Our target is a bacterial antitoxin of the MqsA family, from a type II toxin-antitoxin system. The site we are looking at combines a helix face, several strands and nearby loops, with hydrophobic side chains lying among acidic ones.

Here is the target sequence: MSKDDNCPLCKGHMIKGTTTFTVDYEKGVIVVRHVPALVCAQCGEAWIEDEQSAKLEAFVQEAKNHARQLEVIDMAA

And here is our starting binder, a 119-residue nanobody: EVQLVESGGGLVQPGGSLRLSCAASGFLIILYYMSWVRQAPGKGLEWVSYIAQNRGRTNYADSVKGRFTISRDNSKNTLYLQMNSLRAEDTASYYCARNKSYTMEYDVWGQGTLVTVSS

A model of the two together, with the target as the first chain:
Amino acid sequence: MSKDDNCPLCKGHMIKGTTTFTVDYEKGVIVVRHVPALVCAQCGEAWIEDEQSAKLEAFVQEAKNHARQLEVIDMAA
Amino acid sequence: EVQLVESGGGLVQPGGSLRLSCAASGFLIILYYMSWVRQAPGKGLEWVSYIAQNRGRTNYADSVKGRFTISRDNSKNTLYLQMNSLRAEDTASYYCARNKSYTMEYDVWGQGTLVTVSS
């Protein structure tokens, strides 16, 4: 179905790997390390798929609820 | 409920500038590739720009490179398109869209905002 599964930036191949997710919210920042992702072998651009995105959204909501200024989560731990 | 609401369109003279906004609700825009797509009167859809999830690398159609800038403010969950050096051929309805993945397939659309570039 898809004509082009390659990286949208550089047309490199997407391979399984991990990436770091970082987001600022109003009163703090959350960093989630070792998020499973498809990673471009050529340029390093990453795509975090829906299953992992749902987990990340939950982490962000939890950090907001506790009003933390900095939270670091390791998904490989 | 997942929604995208565009604003900022209007009438502008050639060479002018406009800034479009797209307020997102029901999801975090940082988790998705987000795009601007436009449709000139009587024409098909034309992809304009995207910003990637997370780190937010950007890409542009050749027709707008150097004139348009996509950006986002994650704390406001809002996507922007700064349009400079506008031309008559930029006249279109501009849509904010959420990409399904890193491909050019979209699963959420805004209602659009009209930009008219005319003397």
């Amino acid at each position: 179905m898809s004509k082009d599964d390659n990286c949208p930036l550089c047309k490199g191949h997407m391979i399984k790997g991990t990436t770091t997710f970082t987001v600022d919210y109003e009163k703090g920042v959350i960093v989630v390390r070792h998020v499973p992702a498809l990673v471009c072998a050529q340029c390093g651009e990453a795509w975090i798929e829906d299953e992992q995105s749902a987990k990340l959204e939950a982490f962000v909501q939890e950090a907001k609820n506790h009003a933390r200024q900095l939270e670091v989560i390791d998904m490989a731990a | 409920e997942v929604q995208l609401v565009e604003s900022g369109g209007g009438l502008v003279q050639p060479g002018g500038s406009l800034r479009l906004s797209c307020a997102a609700s029901g999801f975090l825009i940082i988790l998705y590739y987000m795009s601007w797509v436009r449709q000139a009167p009587g024409k098909g859809l034309e992809w304009v720009s995207y910003i990637a999830q997370n780190r937010g690398r950007t890409n542009y159609a050749d027709s707008v490179k150097g004139r348009f800038t996509i950006s986002r403010d994650n704390s406001k969950n809002t996507l922007y398109l700064q349009m400079n050096s506008l031309r008559a051929e930029d006249t279109a309805s501009y849509y904010c869209a959420r990409n399904k993945s890193y491909t050019m397939e979209y699963d959420v659309w805004g209602q659009g905002t009209l930009v008219t570039v005319s003397s």

Every structure and binding effect we discuss is computed, not measured. Each variant is built on the best design so far, which we call the template.

## Variant 1: positions 32 and 57

With the starting nanobody as the baseline, Tyr32Arg/Arg57Ser raises predicted affinity for the target. In the binder's first recognition loop, CDR1, Tyr32 only grazes target Trp47, whereas arginine forms a salt bridge with target Asp50. In CDR2, serine trades the old arginine's salt bridge to target Glu45 for a hydrogen bond. The positive charge may be better placed at 32, though we cannot separate the edits. Both enter the template.

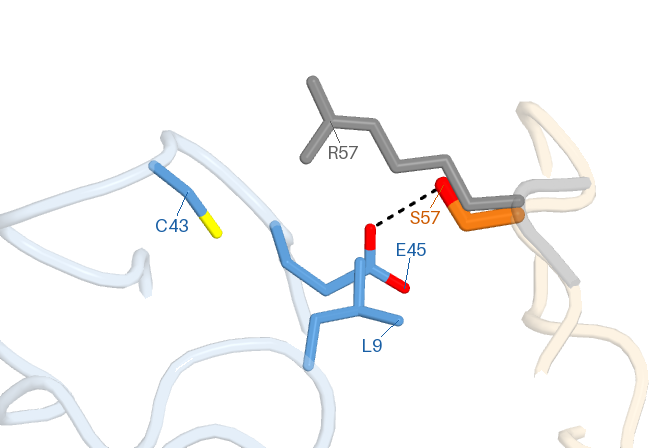
Arg57Ser beside target Leu9, Cys43 and Glu45, with the old side chain gray, the new one orange and target residues blue. Throughout, dashed lines are the polar contacts of just the one model drawn; some don't hold up in repeat predictions, and the text doesn't count them.

## Variant 2: positions 57 and 59

Ser57Lys/Asn59Ile is expected to leave the binder holding the target about as tightly. Lysine loses the hydrogen bond to target Glu45 and forms no salt bridge in return, while isoleucine, also in CDR2, settles against target Leu9. Perhaps the loss and gain cancel. We keep the template.

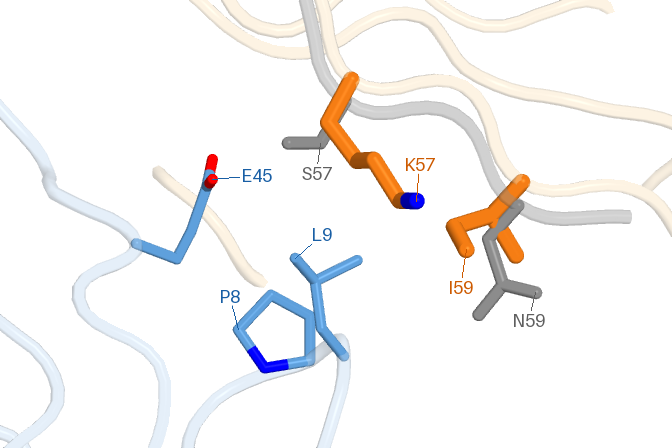
Ser57Lys/Asn59Ile with target Pro8, Leu9 and Glu45.

## Variant 3: position 31

With Leu31Phe, the modelled complex seems far more loosely bound. Leucine, in CDR1, lies against target Phe21, Ser53, Leu56 and Glu57, where strand meets helix. Phenylalanine touches the same residues, so the contacts do not explain the drop. The template keeps leucine.

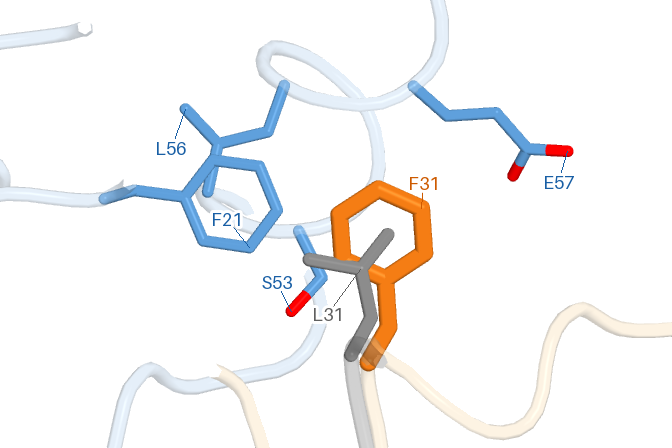
Leu31Phe among target Phe21, Ser53, Leu56 and Glu57.

## Variant 4: positions 31 and 54

Relative to the template, Leu31Phe/Asn54His sharply lowers predicted affinity. This time the phenyl ring reaches target Val23 and Val60. In CDR2, histidine keeps asparagine's hydrogen bond to the target backbone at Thr22 but loses the one at Thr20. Since Leu31Phe alone is already costly, we cannot single out histidine. Neither edit is kept.

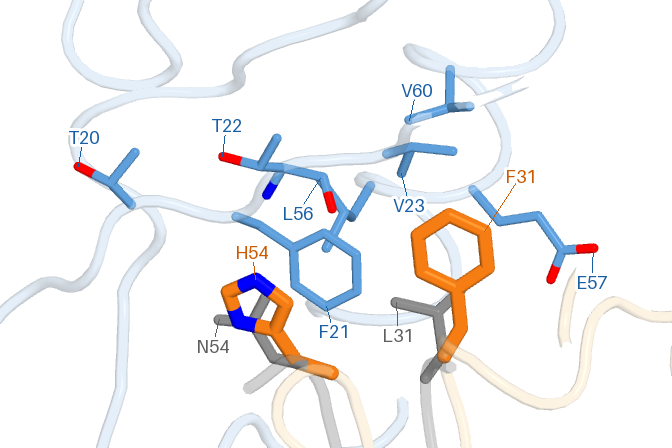
Leu31Phe/Asn54His with target Thr20 through Val23, Leu56, Glu57 and Val60.

## Variant 5: positions 28 and 32

Leu28Phe/Arg32Tyr is predicted to leave the binder holding on much less tightly. Phenylalanine extends CDR1's contact along the target helix, from Glu57 to Val60 and Lys64, but restoring tyrosine removes the salt bridge to target Asp50. Together with variant 1, this suggests that the charge pair matters, although neither variant isolates it. The template stands.

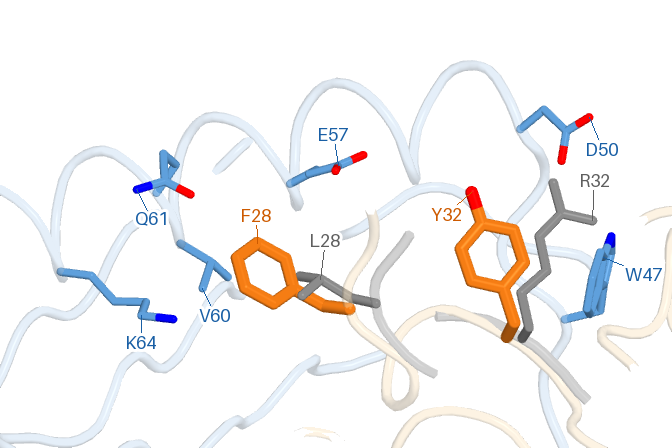
Leu28Phe/Arg32Tyr near target Trp47, Asp50, Glu57, Val60 and Lys64.

## Variant 6: positions 31 and 50

With Leu31Gly/Tyr50Phe, the computed complex seems more loosely bound. Glycine makes a backbone hydrogen bond to target Ser53, but has no side chain to cover target Phe21 and Leu56. In CDR2, phenylalanine keeps contact with target Pro8 and adds its neighbour Leu9. Lost packing or extra flexibility at 31 is a plausible cause, and we drop both edits.

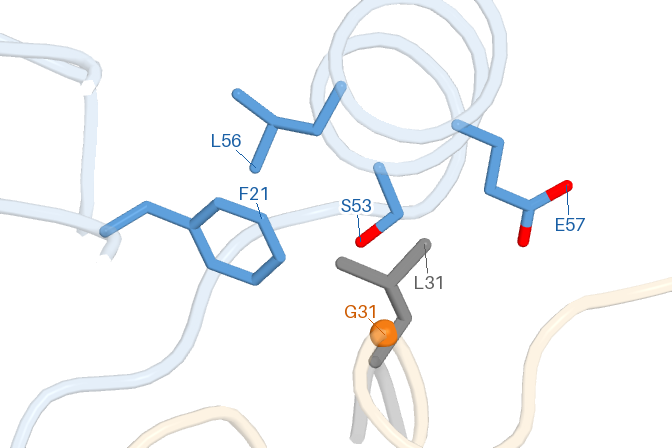
Leu31Gly facing target Phe21, Ser53, Leu56 and Glu57.

## Variant 7: positions 54 and 104

Against the template, Asn54Tyr/Met104Asn greatly lowers computed affinity. Tyrosine rests on target Thr20 and Phe21 but gives up the hydrogen bond to the backbone of target Thr22. Binder position 104, in CDR3, has no lasting contact either way. A small amide may suit this strand better than a ring, though an indirect effect from 104 is possible. We keep neither.

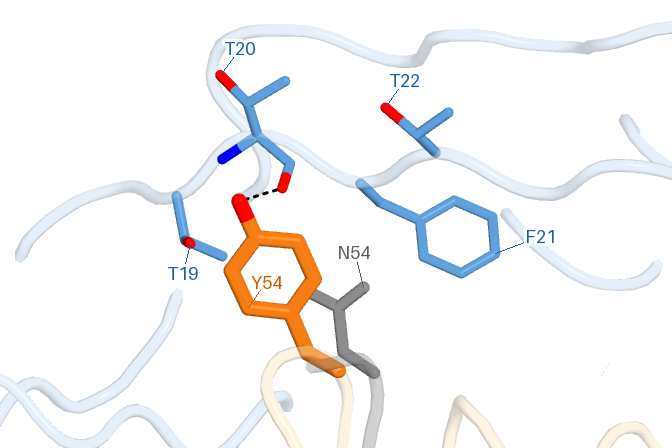
Asn54Tyr alongside target Thr19, Thr20, Phe21 and Thr22.

## Variant 8: positions 28, 57 and 101

Leu28Lys/Ser57Asn/Ser101Ile is expected to leave the binder much less tightly attached. Lysine still touches target Glu57, without forming a salt bridge, and asparagine preserves the hydrogen bond to target Glu45. In CDR3, position 101 moves from target Trp47 to target Glu49 and Asp50. Isoleucine may be a poor neighbour for those acids, but any of the edits could contribute. The template is unchanged.

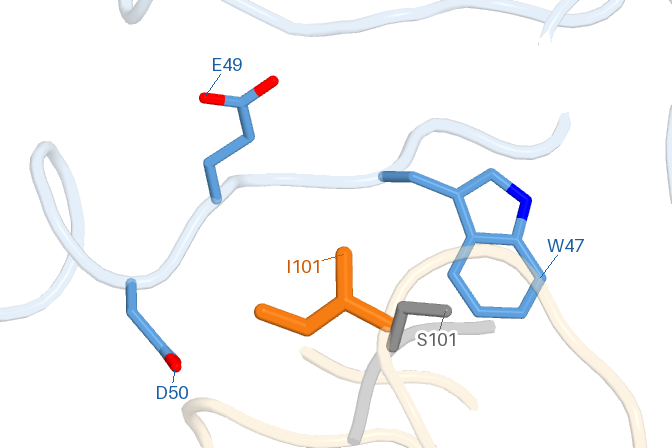
Ser101Ile with target Trp47, Glu49 and Asp50.

## Variant 9: position 31

With Leu31Ala, the modelled complex seems about as tightly bound. Alanine loses target Leu56, still touches target Phe21 and Glu57, and hydrogen-bonds through its backbone to target Ser53. Meanwhile, binder Arg32 gains a salt bridge to target Glu57, which may offset losses elsewhere. So a large side chain appears unnecessary here, though the template retains leucine.

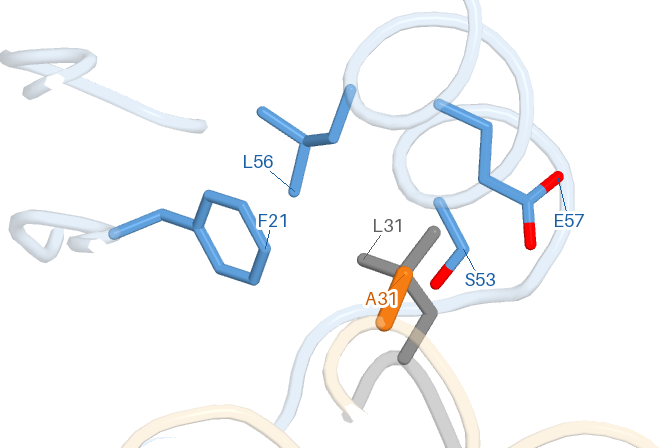
Leu31Ala among target Phe21, Ser53, Leu56 and Glu57.

## Variant 10: positions 31, 33 and 53

With the template as the baseline, Leu31Phe/Tyr33Met/Gln53Ile raises predicted affinity. Phenylalanine adds contact with target Val23 and Val60. Methionine, in CDR1, stays on target Trp47 while shedding tyrosine's hydrogen bonds. Isoleucine, in CDR2, gives up a hydrogen bond to the target backbone and lies against target Phe21 and Ile48. Binder Arg32 again reaches target Glu57.

Notice that phenylalanine, so costly alone, now belongs to an improvement. Its more hydrophobic neighbours may let the loops seat differently. All three edits enter the template.

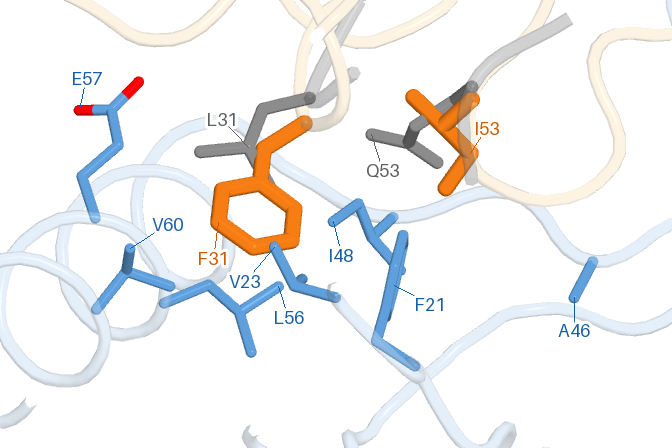
Leu31Phe/Gln53Ile with target Phe21, Val23, Ile48, Leu56, Glu57 and Val60.

## Variant 11: position 53

Ile53Met is predicted to leave the binder gripping the target more tightly. Methionine keeps target Phe21 and Ile48 and also reaches target Trp47, while binder Arg55 gains a salt bridge to target Glu45. A longer, unbranched chain probably follows this hydrophobic surface better. Here we can credit a single edit, and we carry it forward.

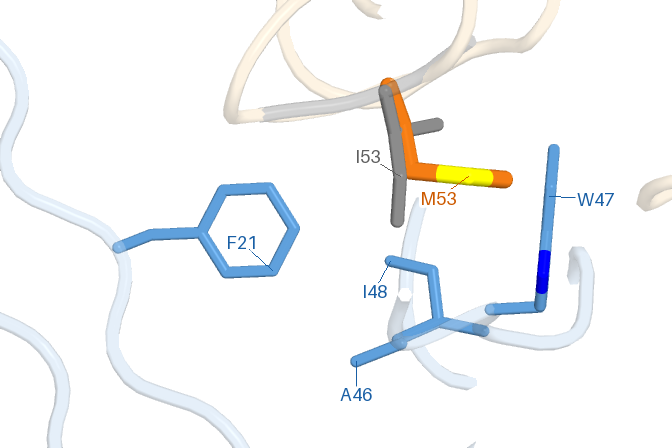
Ile53Met beside target Phe21, Ala46, Trp47 and Ile48.

## Variant 12: position 27

With Phe27Arg, the computed complex seems much more loosely bound. Phenylalanine, in CDR1, only brushes target Glu57. Arginine presses against that glutamate without forming a salt bridge, while binder Arg32 loses its bridge to it and binder Leu28 loses its packing there. The new charge appears to disturb an existing arrangement, and we discard it.

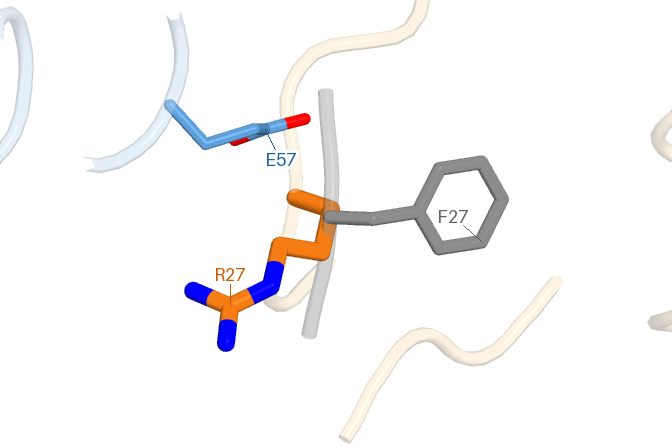
Phe27Arg next to target Glu57.

## Variant 13: positions 50 and 103

Compared with the template, Tyr50Leu/Thr103Phe keeps predicted affinity near baseline. Tyrosine hydrogen-bonds to the target backbone at Pro8 and Leu9, which leucine scarcely reaches. Binder position 103, in CDR3, makes no steady contact before or after. The contacts do not explain why the loss is tolerated. Our template stays as it is.

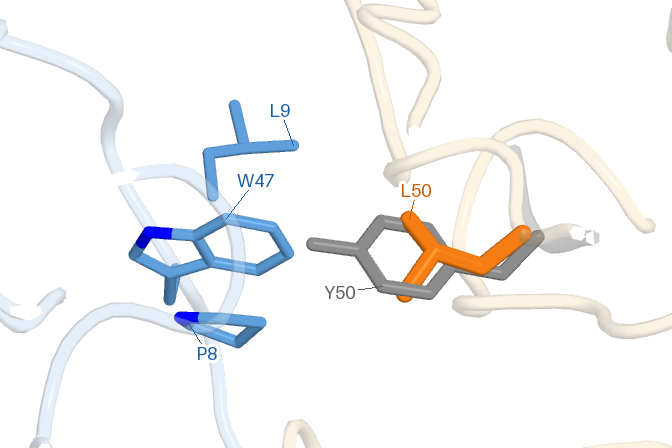
Tyr50Leu with target Pro8, Leu9 and Trp47.

## Variant 14: positions 57, 99 and 102

Ser57Asn/Asn99Tyr/Tyr102Phe is expected to leave the binder holding less tightly. Asparagine preserves serine's contacts, and position 99, in CDR3, loses a faint touch on target Asp50. Phenylalanine at 102 still covers target Met14 and Trp47, but loses target Pro8 and the hydrogen bond to target Glu49. The missing hydroxyl is one possible cause. None of these edits is kept.

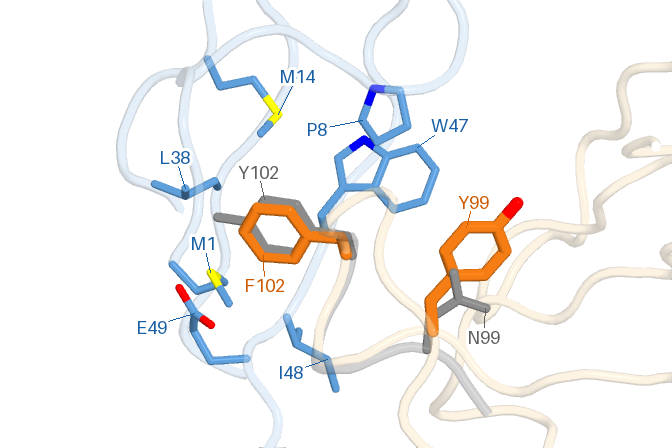
Asn99Tyr/Tyr102Phe with target Pro8, Met14, Leu38, Trp47, Ile48 and Glu49.

## Variant 15: position 31

With Phe31Tyr, the modelled complex seems more loosely bound. The ring loses target Val23 and Val60, and binder Leu28 loses its hold on the target helix. An added hydroxyl needs both room and a polar partner, and this hydrophobic patch may offer neither. The template keeps phenylalanine.

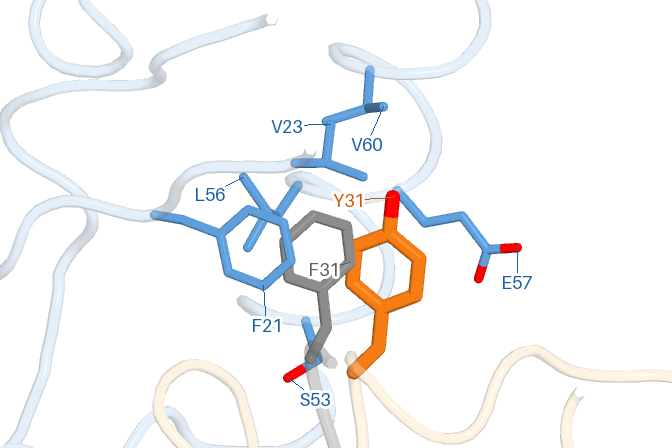
Phe31Tyr among target Phe21, Val23, Ser53, Leu56, Glu57 and Val60.

## Variant 16: positions 30 and 31

Relative to the template, Ile30Leu/Phe31Ala raises computed affinity. In CDR1, leucine sits against target Phe21 and Val23, which isoleucine only skims. Alanine gives up much of the ring's reach but retains target Phe21 and Glu57, and the backbone hydrogen bond to target Ser53. Position 30 may be taking over some packing from 31. The pair enters the template together.

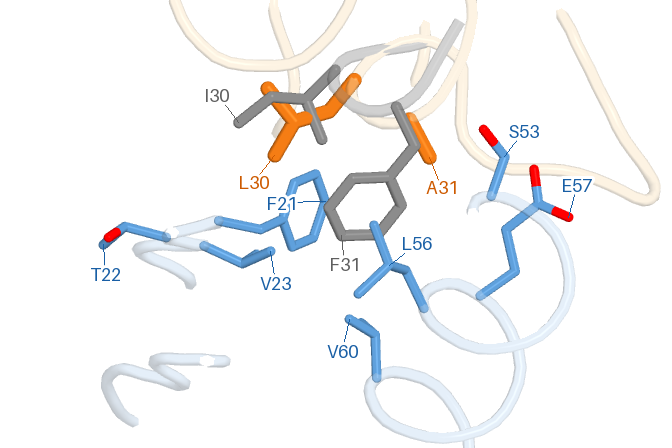
Ile30Leu/Phe31Ala with target Phe21, Val23, Ser53, Leu56, Glu57 and Val60.

## Variant 17: position 52

Ala52Ser is predicted to leave the binder attached about as tightly. This CDR2 residue stays against target Trp47 and gains a hydrogen bond to target Glu45. That bond may only repay the cost of taking polar groups out of water. We stay with alanine.

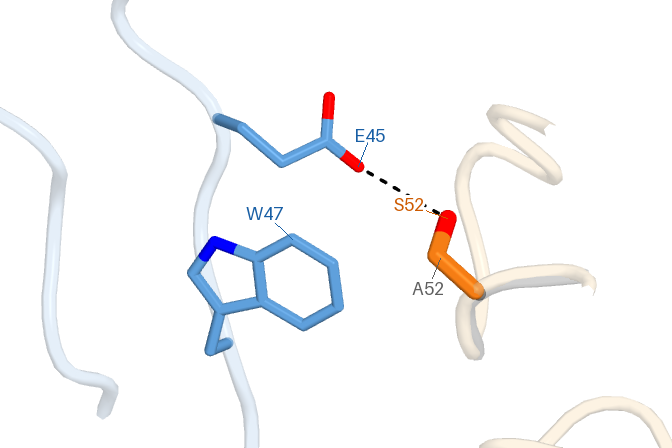
Ala52Ser beside target Glu45 and Trp47.

## Variant 18: positions 28 and 102

With Leu28Ala/Tyr102Val, the computed complex seems far more loosely bound. Alanine loses target Val60 and the backbone hydrogen bond to target Glu57. Tyrosine spans target Asp4, Pro8, Met14, Leu38, Trp47 and Glu49, of which valine reaches only Pro8 and Trp47. Either loss of surface could contribute, and neither edit is kept.

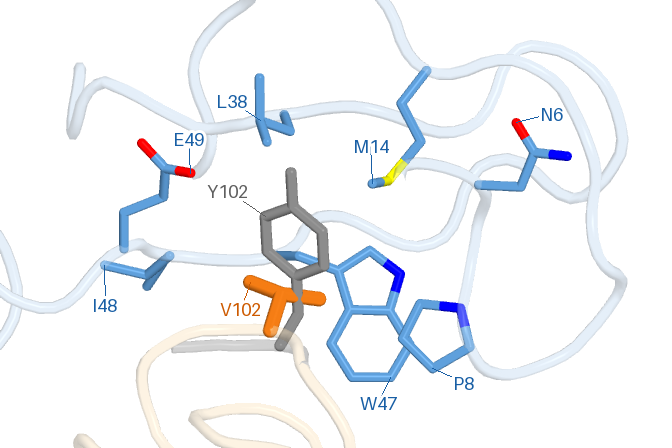
Tyr102Val with target Pro8, Met14, Leu38, Trp47 and Glu49.

## What this target wants

Our best design is variant 16, with a confidently modelled interface and predicted binding far better than at the start. It carries Ile30Leu/Leu31Ala/Tyr32Arg/Tyr33Met/Gln53Met/Arg57Ser.

Here is its sequence: EVQLVESGGGLVQPGGSLRLSCAASGFLILARMMSWVRQAPGKGLEWVSYIAMNRGSTNYADSVKGRFTISRDNSKNTLYLQMNSLRAEDTASYYCARNKSYTMEYDVWGQGTLVTVSS

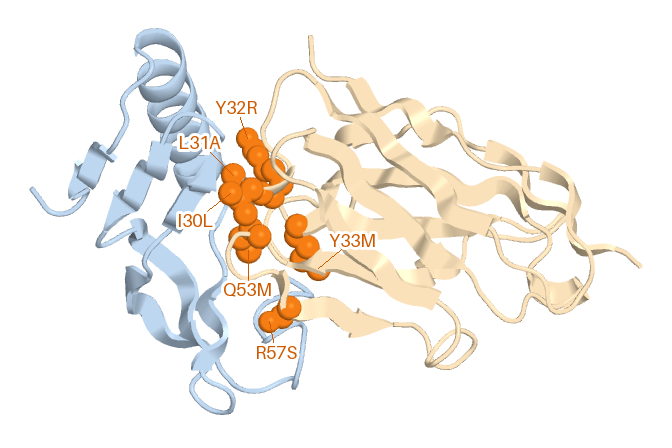
The whole final complex, with the target pale blue, the binder pale orange and side chains that differ from the start as orange spheres.

So what do the predictions favor? At the core, they favor hydrophobic cover for target Phe21, Val23, Trp47 and Ile48, supplied by binder Leu30, Met33 and Met53, with the cleanest evidence for Met53. Binder position 31 should be nonpolar and sized to suit its neighbours, as alanine is beside Leu30.

Around that core, they favor a binder arginine at 32 to pair with target Asp50 and Glu57, leucine at 28 against the helix, a small amide at 54 to bond with the strand backbone, and tyrosine at 102 across target Pro8, Met14 and Trp47. These preferences are inferred from combined edits, so we hold them more loosely.

The predictions discourage arginine at binder position 27, tyrosine and probably glycine at 31, and phenylalanine there without accompanying changes. An extra charge or hydrogen bond brings no automatic gain on this acidic surface, so we have to judge each side chain together with its neighbours.